The target is a STAS/SEC14 domain-containing protein from Alteromonadales: MKQHGSYQLELRDRTIIVRFTAAWNRETAESMCRDFLELAQTLAAKPWACLVDLRDWGLGGPEVMEPIFEVNHWCAANNQQFEAVVCSKQLQQFFIQQLHTALPNTESRFFETEAEALDWLNDKGFC

The starting binder is a 116-residue nanobody: QVQLVESGGGLVQPRGSLRLSCAASGFLFGLLFMSWYRQAPGKEREMVSTIFFFFDYENYSDSVKGRFTISRDNAKNTVYLHMNSLKPEDTAVYYCNATFPKMTPWGQGTQVTVSS

Structure prediction before any mutation:
């Protein structure tokens, strides 16, 4: 099945920045998870952080949650310390909050703007 | 209620190969992924490789990438670590674990010794 929606990934020092765009299907979620893990495995031995930009994200069904939930458990076991989430809609926030149950030791916070999210991560010593 | 049994360790010459097995039994509902870790004497335990069950992906630490391959046999609930081009620095106790939403059982470990 073809990917629907898209994403962009960027590694800035020890912070992974990922941007979600449009509504996703499973193929897009799996593709993002693979690309994300390729970056994250290079960081796994020491603390790292993530910024997730959801402002243009159109969500997805339960099949999108499964691979992301699995990856979040891996991140928790492999030194992810912080996650800043930039979102513009409560439904985006609710979706991600369900996935954060896999990140019990990662400090997560929601922001309306990327600038606020970056300021918070900078205060923690990241990007 | 989940048991993991590693096997296949042993003494091997440099540049040799081994295949480790991790057989999972018990109530496996909710299993997300399985990983291999290793711990050499005097060192901290380190991740070696992970195989993800809900999408087709495996990852590897940089120290083993290109030499080790992880695989699974879902019918036997077993994960394998195929180790090639072995080096003395690969000497360690190798452990598998399995990650569920609320628990992470570990096996007892299997010793791999690469002689010099």
């Amino acid at each position: 099945m073809k990917q629907h929606g898209s994403y962009q990934l960027e590694l800035r020092d020890r912070t992974i920045i990922v941007r979600f765009t449009a509504a996703w299907n499973r193929e897009t979620a799996e593709s993002m998870c693979r690309d994300f893990l390729e970056l994250a495995q290079t960081l796994a031995a020491k603390p790292w952080a993530c910024l997730v930009d959801l402002r243009d994200w159109g969500l997805g069904g339960p099949e999108v949650m499964e691979p992301i939930f699995e990856v979040n458990h891996w991140c928790a076991a492999n030194n992810q310390q912080f996650e800043a989430v930039v979102c513009s809609k409560q439904l985006q926030q609710f979706f991600i909050q369900q996935l954060h149950t896999a990140l019990p030791n990662t400090e997560s916070r929601f922001f309306e703007t990327e600038a606020e999210a970056l300021d918070w991560l900078n205060d923690k010593g990241f990007c | 209620q989940v048991q993991l049994v590693e096997s296949g360790g042993g003494l091997v010459q440099p540049r040799g190969s081994l295949r480790l097995s991790c057989a999972a039994s018990g109530f496996l509902f909710g299993l997300l992924f399985m990983s291999w870790y290793r711990q050499a004497p005097g060192k901290e335990r380190e991740m070696v490789s992970t195989i993800f069950f809900f999408f087709d992906y495996e990852n590897y630490s940089d120290s083993v990438k290109g030499r080790f391959t992880i695989s699974r046999d879902n019918a036997k609930n077993t994960v394998y670590l195929h180790m090639n081009s072995l080096k003395p620095e690969d000497t360690a106790v190798y452990y598998c674990n399995a990650t569920f939403p609320k628990m992470t059982p570990w096996g007892q470990g299997t010793q791999v010794t690469v002689s010099s």

The site is mostly helical and mixes the target's nonpolar L37, V71 and W74 with its charged R34, E38 and E70. Numbering runs sequentially along each chain, without an antibody scheme, and every replacement is in the binder. All structures and binding effects here are computed, not measured.

Problem: In CDR2, F52 rests against target L37, E70 and W74. What does adding a hydroxyl through F52Y do?

Solution: It is predicted to diminish binding sharply. No reliable pose emerges, though the hydroxyl may be awkward on this largely nonpolar patch.

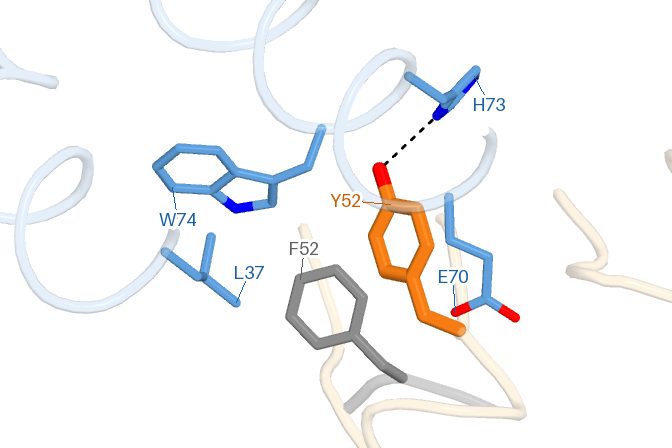
F52Y is shown with the old side chain gray, the new one orange, and target L37, E70, H73 and W74 blue. Dashes in these pictures mark polar contacts in a single prediction; the text counts only contacts that most of the models share.

Problem: L32 in CDR1 touches target H73. How does the larger ring of L32Y fare?

Solution: This replacement is expected to reduce affinity. Tyrosine keeps target H73 and adds F69 and E70, so the contacts do not explain the loss.

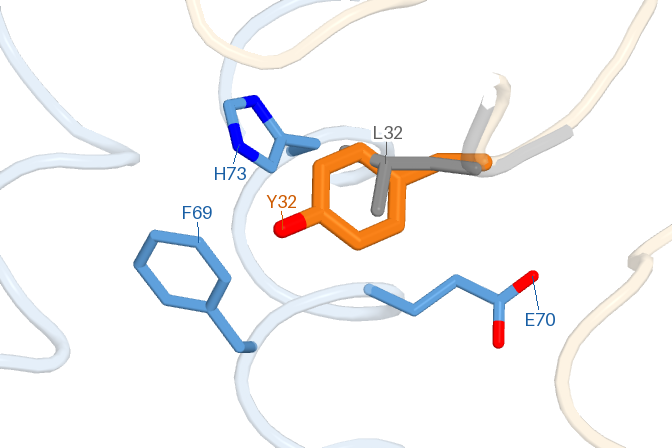
L32Y is shown beside target F69, E70 and H73.

Problem: T50 in CDR2 lies against target W74. What if T50I makes it nonpolar?

Solution: Diminished binding is predicted. Isoleucine only grazes target Q41 and W74, and neighboring contacts shift, suggesting that the smaller threonine fits better.

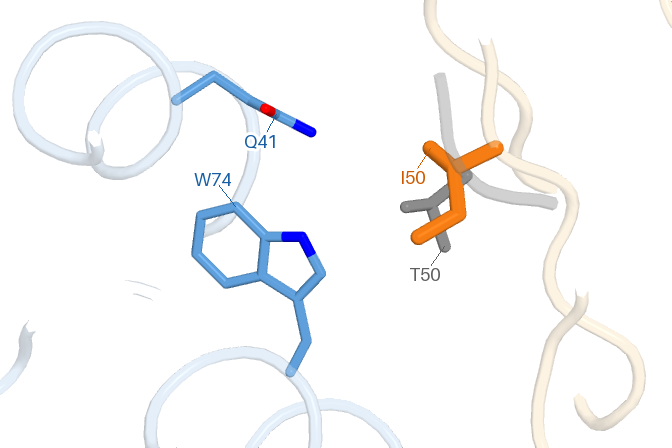
T50I appears with target Q41 and W74.

Problem: F33 in CDR1 meets target H73 and W74, beside F52's patch. F54 in CDR2 leans on target E70, and its backbone hydrogen-bonds to R26 and E70. What follows from F33H+F52A+F54E?

Solution: The trio is expected to reduce affinity greatly, and its placement is uncertain. Lost packing around target W74 or a negative charge near E70 could be responsible.

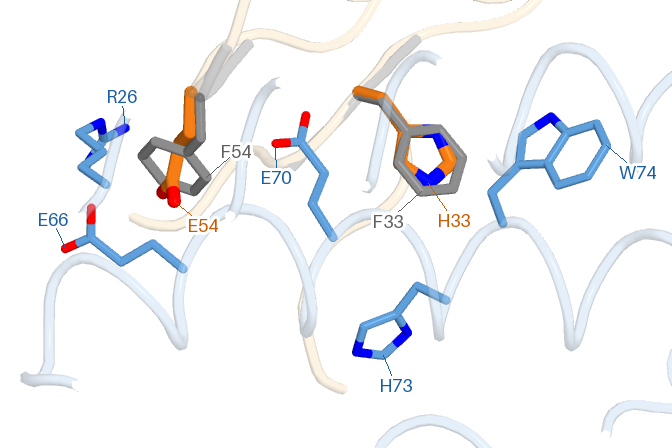
F54E and F33H are laid onto the parent's pose near target R26, E66, E70, H73 and W74.

Problem: F55 in CDR2 nestles among target E30, C33, R34, L37, P67, E70 and V71. L32 touches target H73, while N59 in CDR2 skims target L37, Q41 and W74. What about L32G+F55M+N59T?

Solution: Predicted binding diminishes steeply, leaving no dependable pose. Glycine and methionine may loosen the packing, but the three effects cannot be separated.

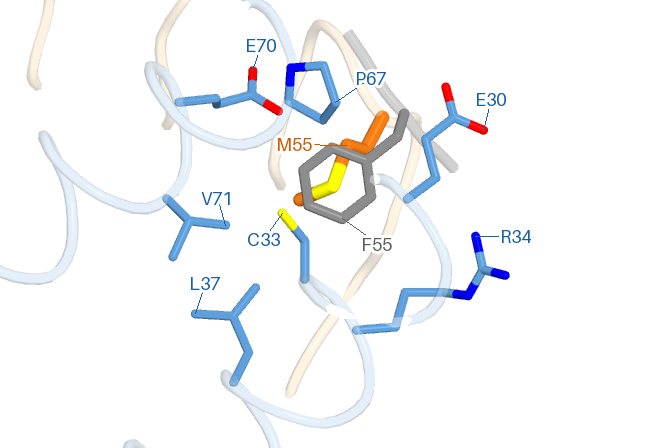
F55M is drawn among target E30, C33, R34, L37, P67, E70 and V71.

Problem: Next to F55 and its broad contact patch, the backbone of D56 hydrogen-bonds to target R34. How does F55K+D56I compare?

Solution: The pair is expected to reduce affinity severely. The model cannot settle on a pose; perhaps lysine's charge sits poorly near target R34 and its nonpolar neighbors.

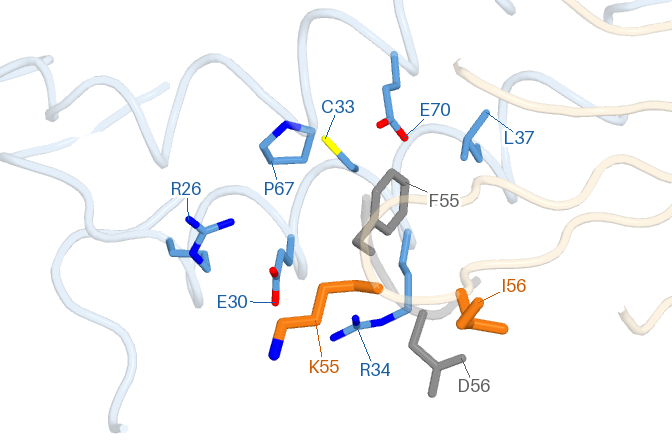
F55K and D56I appear near target residues including C33, R34 and E70.

Problem: F52 and F54 both contact target E70, and F100 in CDR3 brushes target H73. What does F52Y+F54V+F100N bring?

Solution: It is predicted to diminish binding greatly. Y52 keeps the old partners and V54 reaches target E66, but N100 has no stable contact and T50 leaves target W74. Tyrosine is a suspect, given its showing alone.

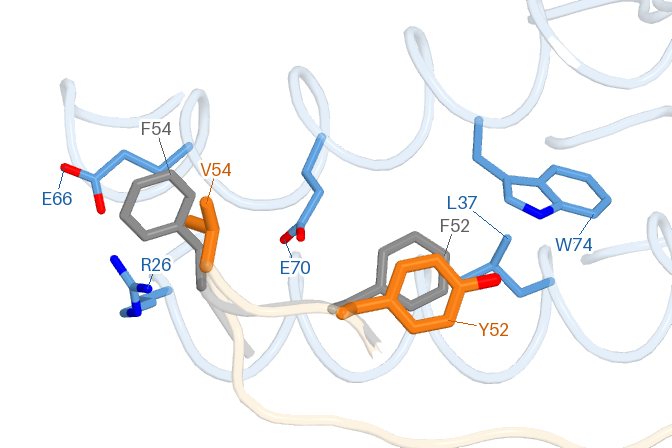
F52Y and F54V are shown with target R26, L37, E66, E70 and W74.

Problem: F55 spans the target surface from C33 to V71. What happens with F55H alone?

Solution: Expected affinity is much reduced, with no convincing pose. Histidine is still aromatic, so its polarity may be the trouble.

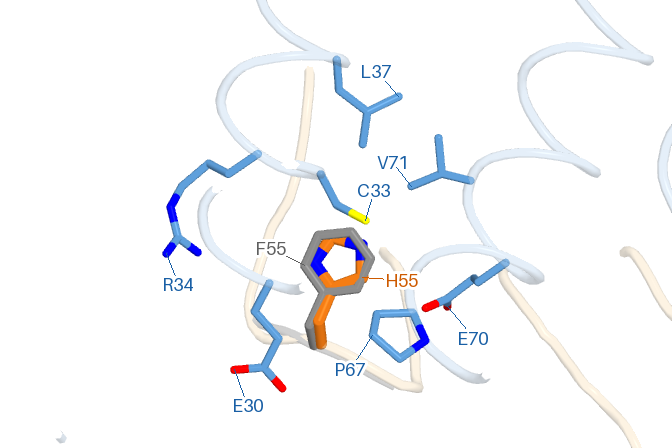
F55H sits among target residues including C33, R34, P67 and V71.

Problem: F54 engages target R26 and E70. What does F54Y change?

Solution: Predicted binding is about the same. Tyrosine retains only the backbone hydrogen bond to target E70, hinting that the other contacts matter little.

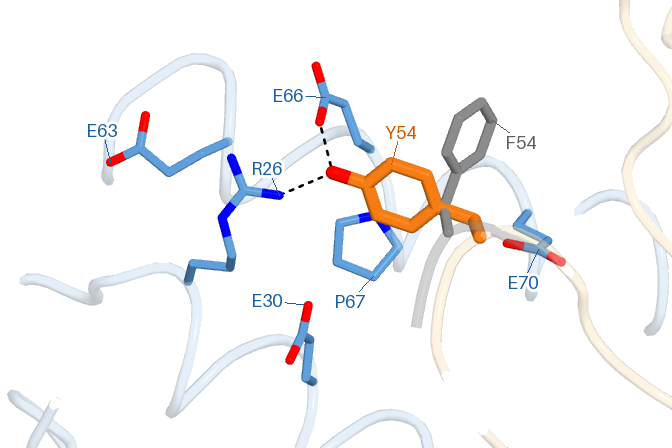
F54Y appears with target R26, E30, E63, E66, P67 and E70.

Problem: At that same spot by target R26 and E70, how does F54V do alone?

Solution: It is predicted to boost binding greatly, and this mutant becomes the parent sequence. Valine keeps both backbone bonds and lies against target E66 and E70. F55 loses target L37 but gains a backbone bond to E70. The compact side chain may seat the loop better against the helix.

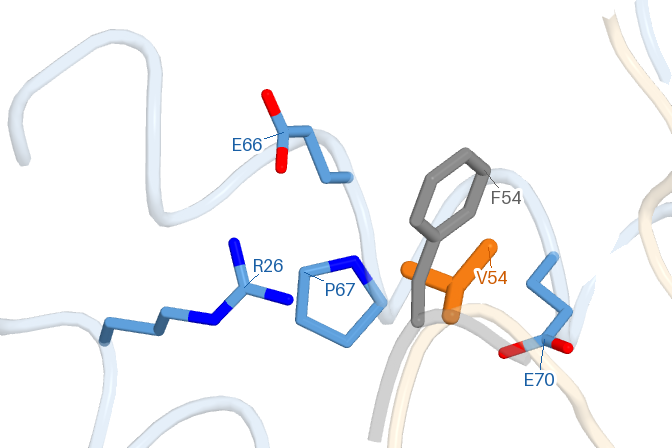
F54V is drawn beside target R26, E66, P67 and E70.

Problem: F55 still reaches from target C33 to V71. Y57 in CDR2 covers target R34 and L37 and hydrogen-bonds to E38. What comes of F55N+Y57E?

Solution: A large reduction in affinity is expected, and no trustworthy pose results. Both replacements remove nonpolar surface, and glutamate may repel target E38.

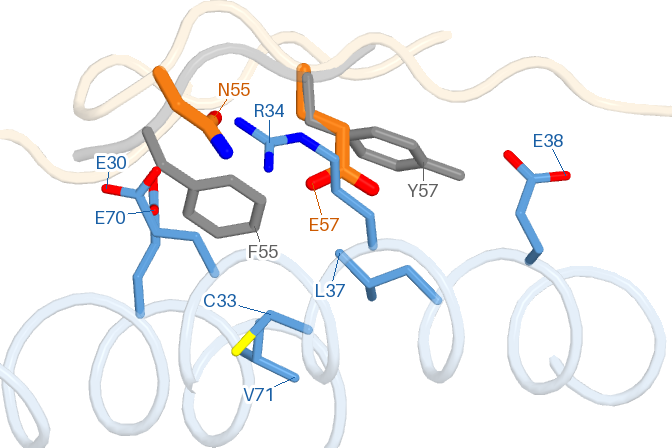
F55N and Y57E are laid onto the parent's pose near target C33, R34, E38 and E70.

Problem: F33 contacts target H73 and W74, Y57 contacts target R34, L37 and E38, and F100 grazes target H73. How does F33L+Y57I+F100R fare?

Solution: It is predicted to diminish binding heavily, with the pose unresolved. Lost ring packing and the missing tyrosine hydroxyl are plausible causes.

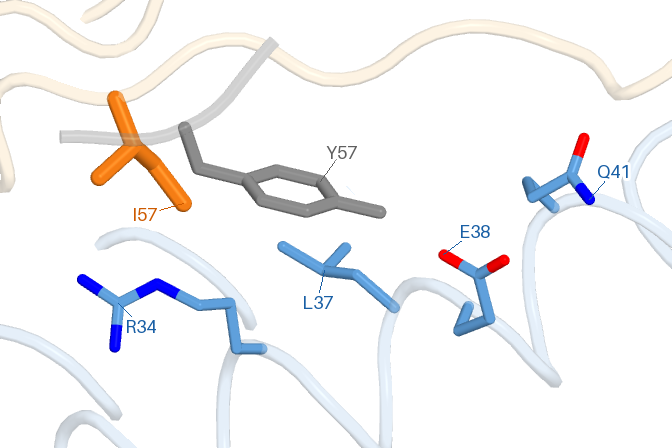
Y57I is shown with target R34, L37, E38 and Q41.

Problem: L32 touches target H73, Y57 bonds to target E38, and E58 in CDR2 has no lasting partner. What about L32N+Y57M+E58T?

Solution: Expected affinity falls far, and the binder finds no clear placement. Methionine cannot reproduce tyrosine's hydrogen bond, although Y57 is never replaced alone.

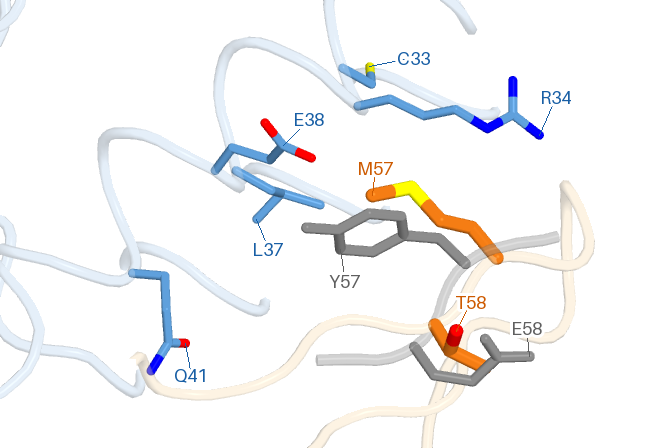
Y57M and E58T appear near target C33, R34, L37, E38 and Q41.

Problem: L32 meets target H73, F55 spans target C33 to V71, and N59 skims target Q41 and W74. What does L32N+F55L+N59V do?

Solution: The combination is expected to enhance affinity and becomes the parent sequence. N32 shifts to target E70, and V59 settles against target L37, Q41 and W74. L55 contacts target E30, C33 and R34, with backbone bonds to R34 and E70. T50 gains a hydrogen bond to target W74, while V54 loses its bond to target R26. Leucine may preserve enough nonpolar packing while valine adds more, but no single replacement can take the credit.

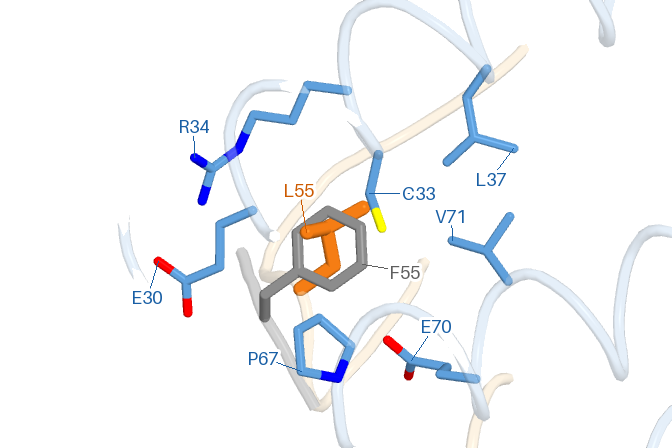
F55L is drawn among target residues including E30, C33, R34 and E70.

Problem: L31 in CDR1 makes no consistent contact with the target. Does L31I matter?

Solution: Predicted binding is essentially unchanged, probably because isoleucine also stays off the interface. The parent sequence keeps leucine.

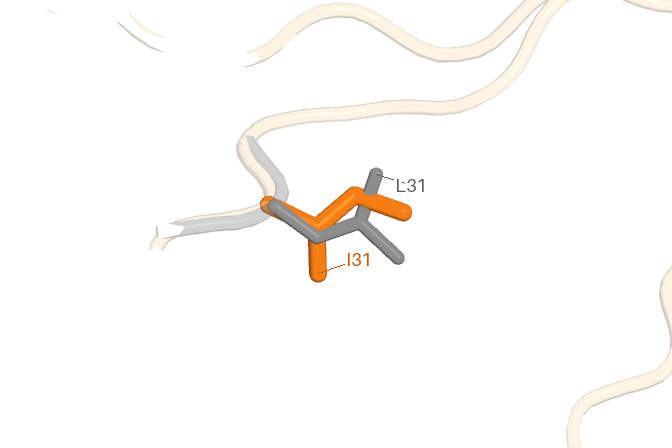
L31I is shown with no target residue close enough to draw.

Problem: D56 now only brushes target R34, while V59 rests on target L37, Q41 and W74. How does D56Y+V59Y compare?

Solution: The pair is predicted to diminish binding sharply. Y56 finds no steady partner and Y59 keeps only target Q41. Despite gains elsewhere, T50 loses target W74 and L55 loses its packing against target R34, suggesting that the added bulk displaces CDR2.

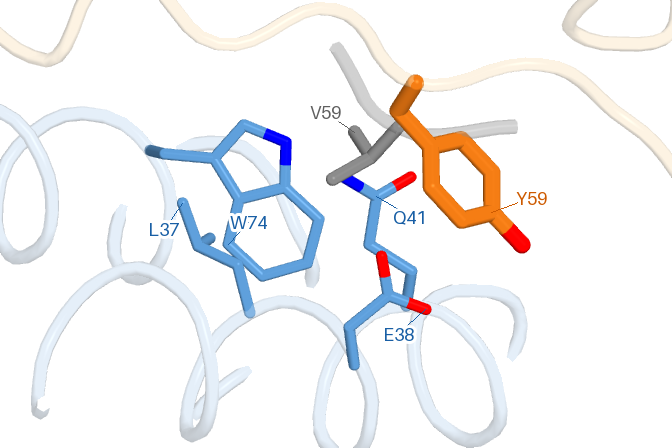
V59Y appears with target L37, E38, Q41 and W74.

Problem: In CDR3, T99 and P101 each lightly touch target H73. What follows from T99W+P101G?

Solution: Enhanced affinity is expected, and both replacements are kept. W99 lies against target H73, while G101 has no stable contact. Binder D62 hydrogen-bonds to target Q41 and M103 reaches target A77, though some CDR2 contacts lapse. Glycine's flexibility may help position the large ring, but neither is tested alone.

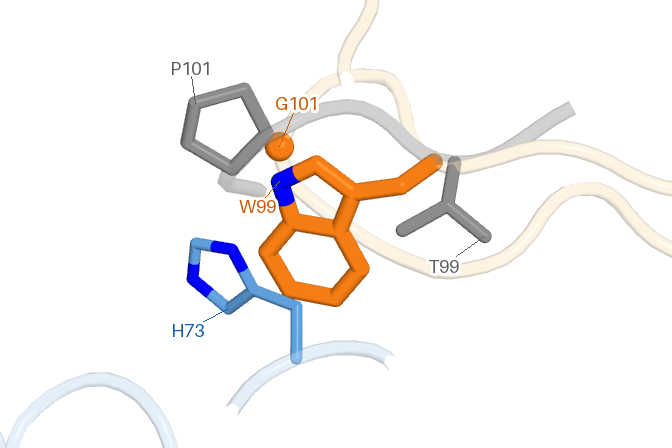
T99W and P101G are drawn beside target H73.

The best design overall carries L32N+F54V+F55L+N59V+T99W+P101G, has a confidently modelled interface, and is predicted to bind far better than the start: QVQLVESGGGLVQPRGSLRLSCAASGFLFGLNFMSWYRQAPGKEREMVSTIFFVLDYEVYSDSVKGRFTISRDNAKNTVYLHMNSLKPEDTAVYYCNAWFGKMTPWGQGTQVTVSS

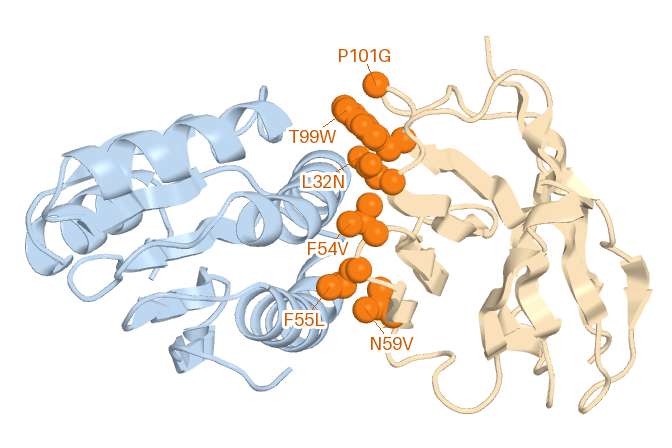
The final complex shows the target pale blue, the binder pale orange, and the changed side chains as orange spheres.

For this target, the predictions favor an interface built around CDR2, with the backbone of binder positions 53 to 55 hydrogen-bonding to target E70. Compact valine at 54 is the clearest single gain. Position 55 appears to want leucine or phenylalanine against target C33 and R34. Around target W74, the favored binder residues are F33, F52 and the small, hydrogen-bonding T50, while Y57 and framework K65 supply a hydrogen bond and a salt bridge to target E38. Valine at 59 against target L37 and tryptophan at 99 against target H73 are supported only in combination.

The predictions argue against polar or charged side chains at 55, tyrosine at 32 or 52, and isoleucine at 50. Less directly, the combined mutants also discourage removing the rings at 33 and 57 or crowding 56 and 59 with tyrosines.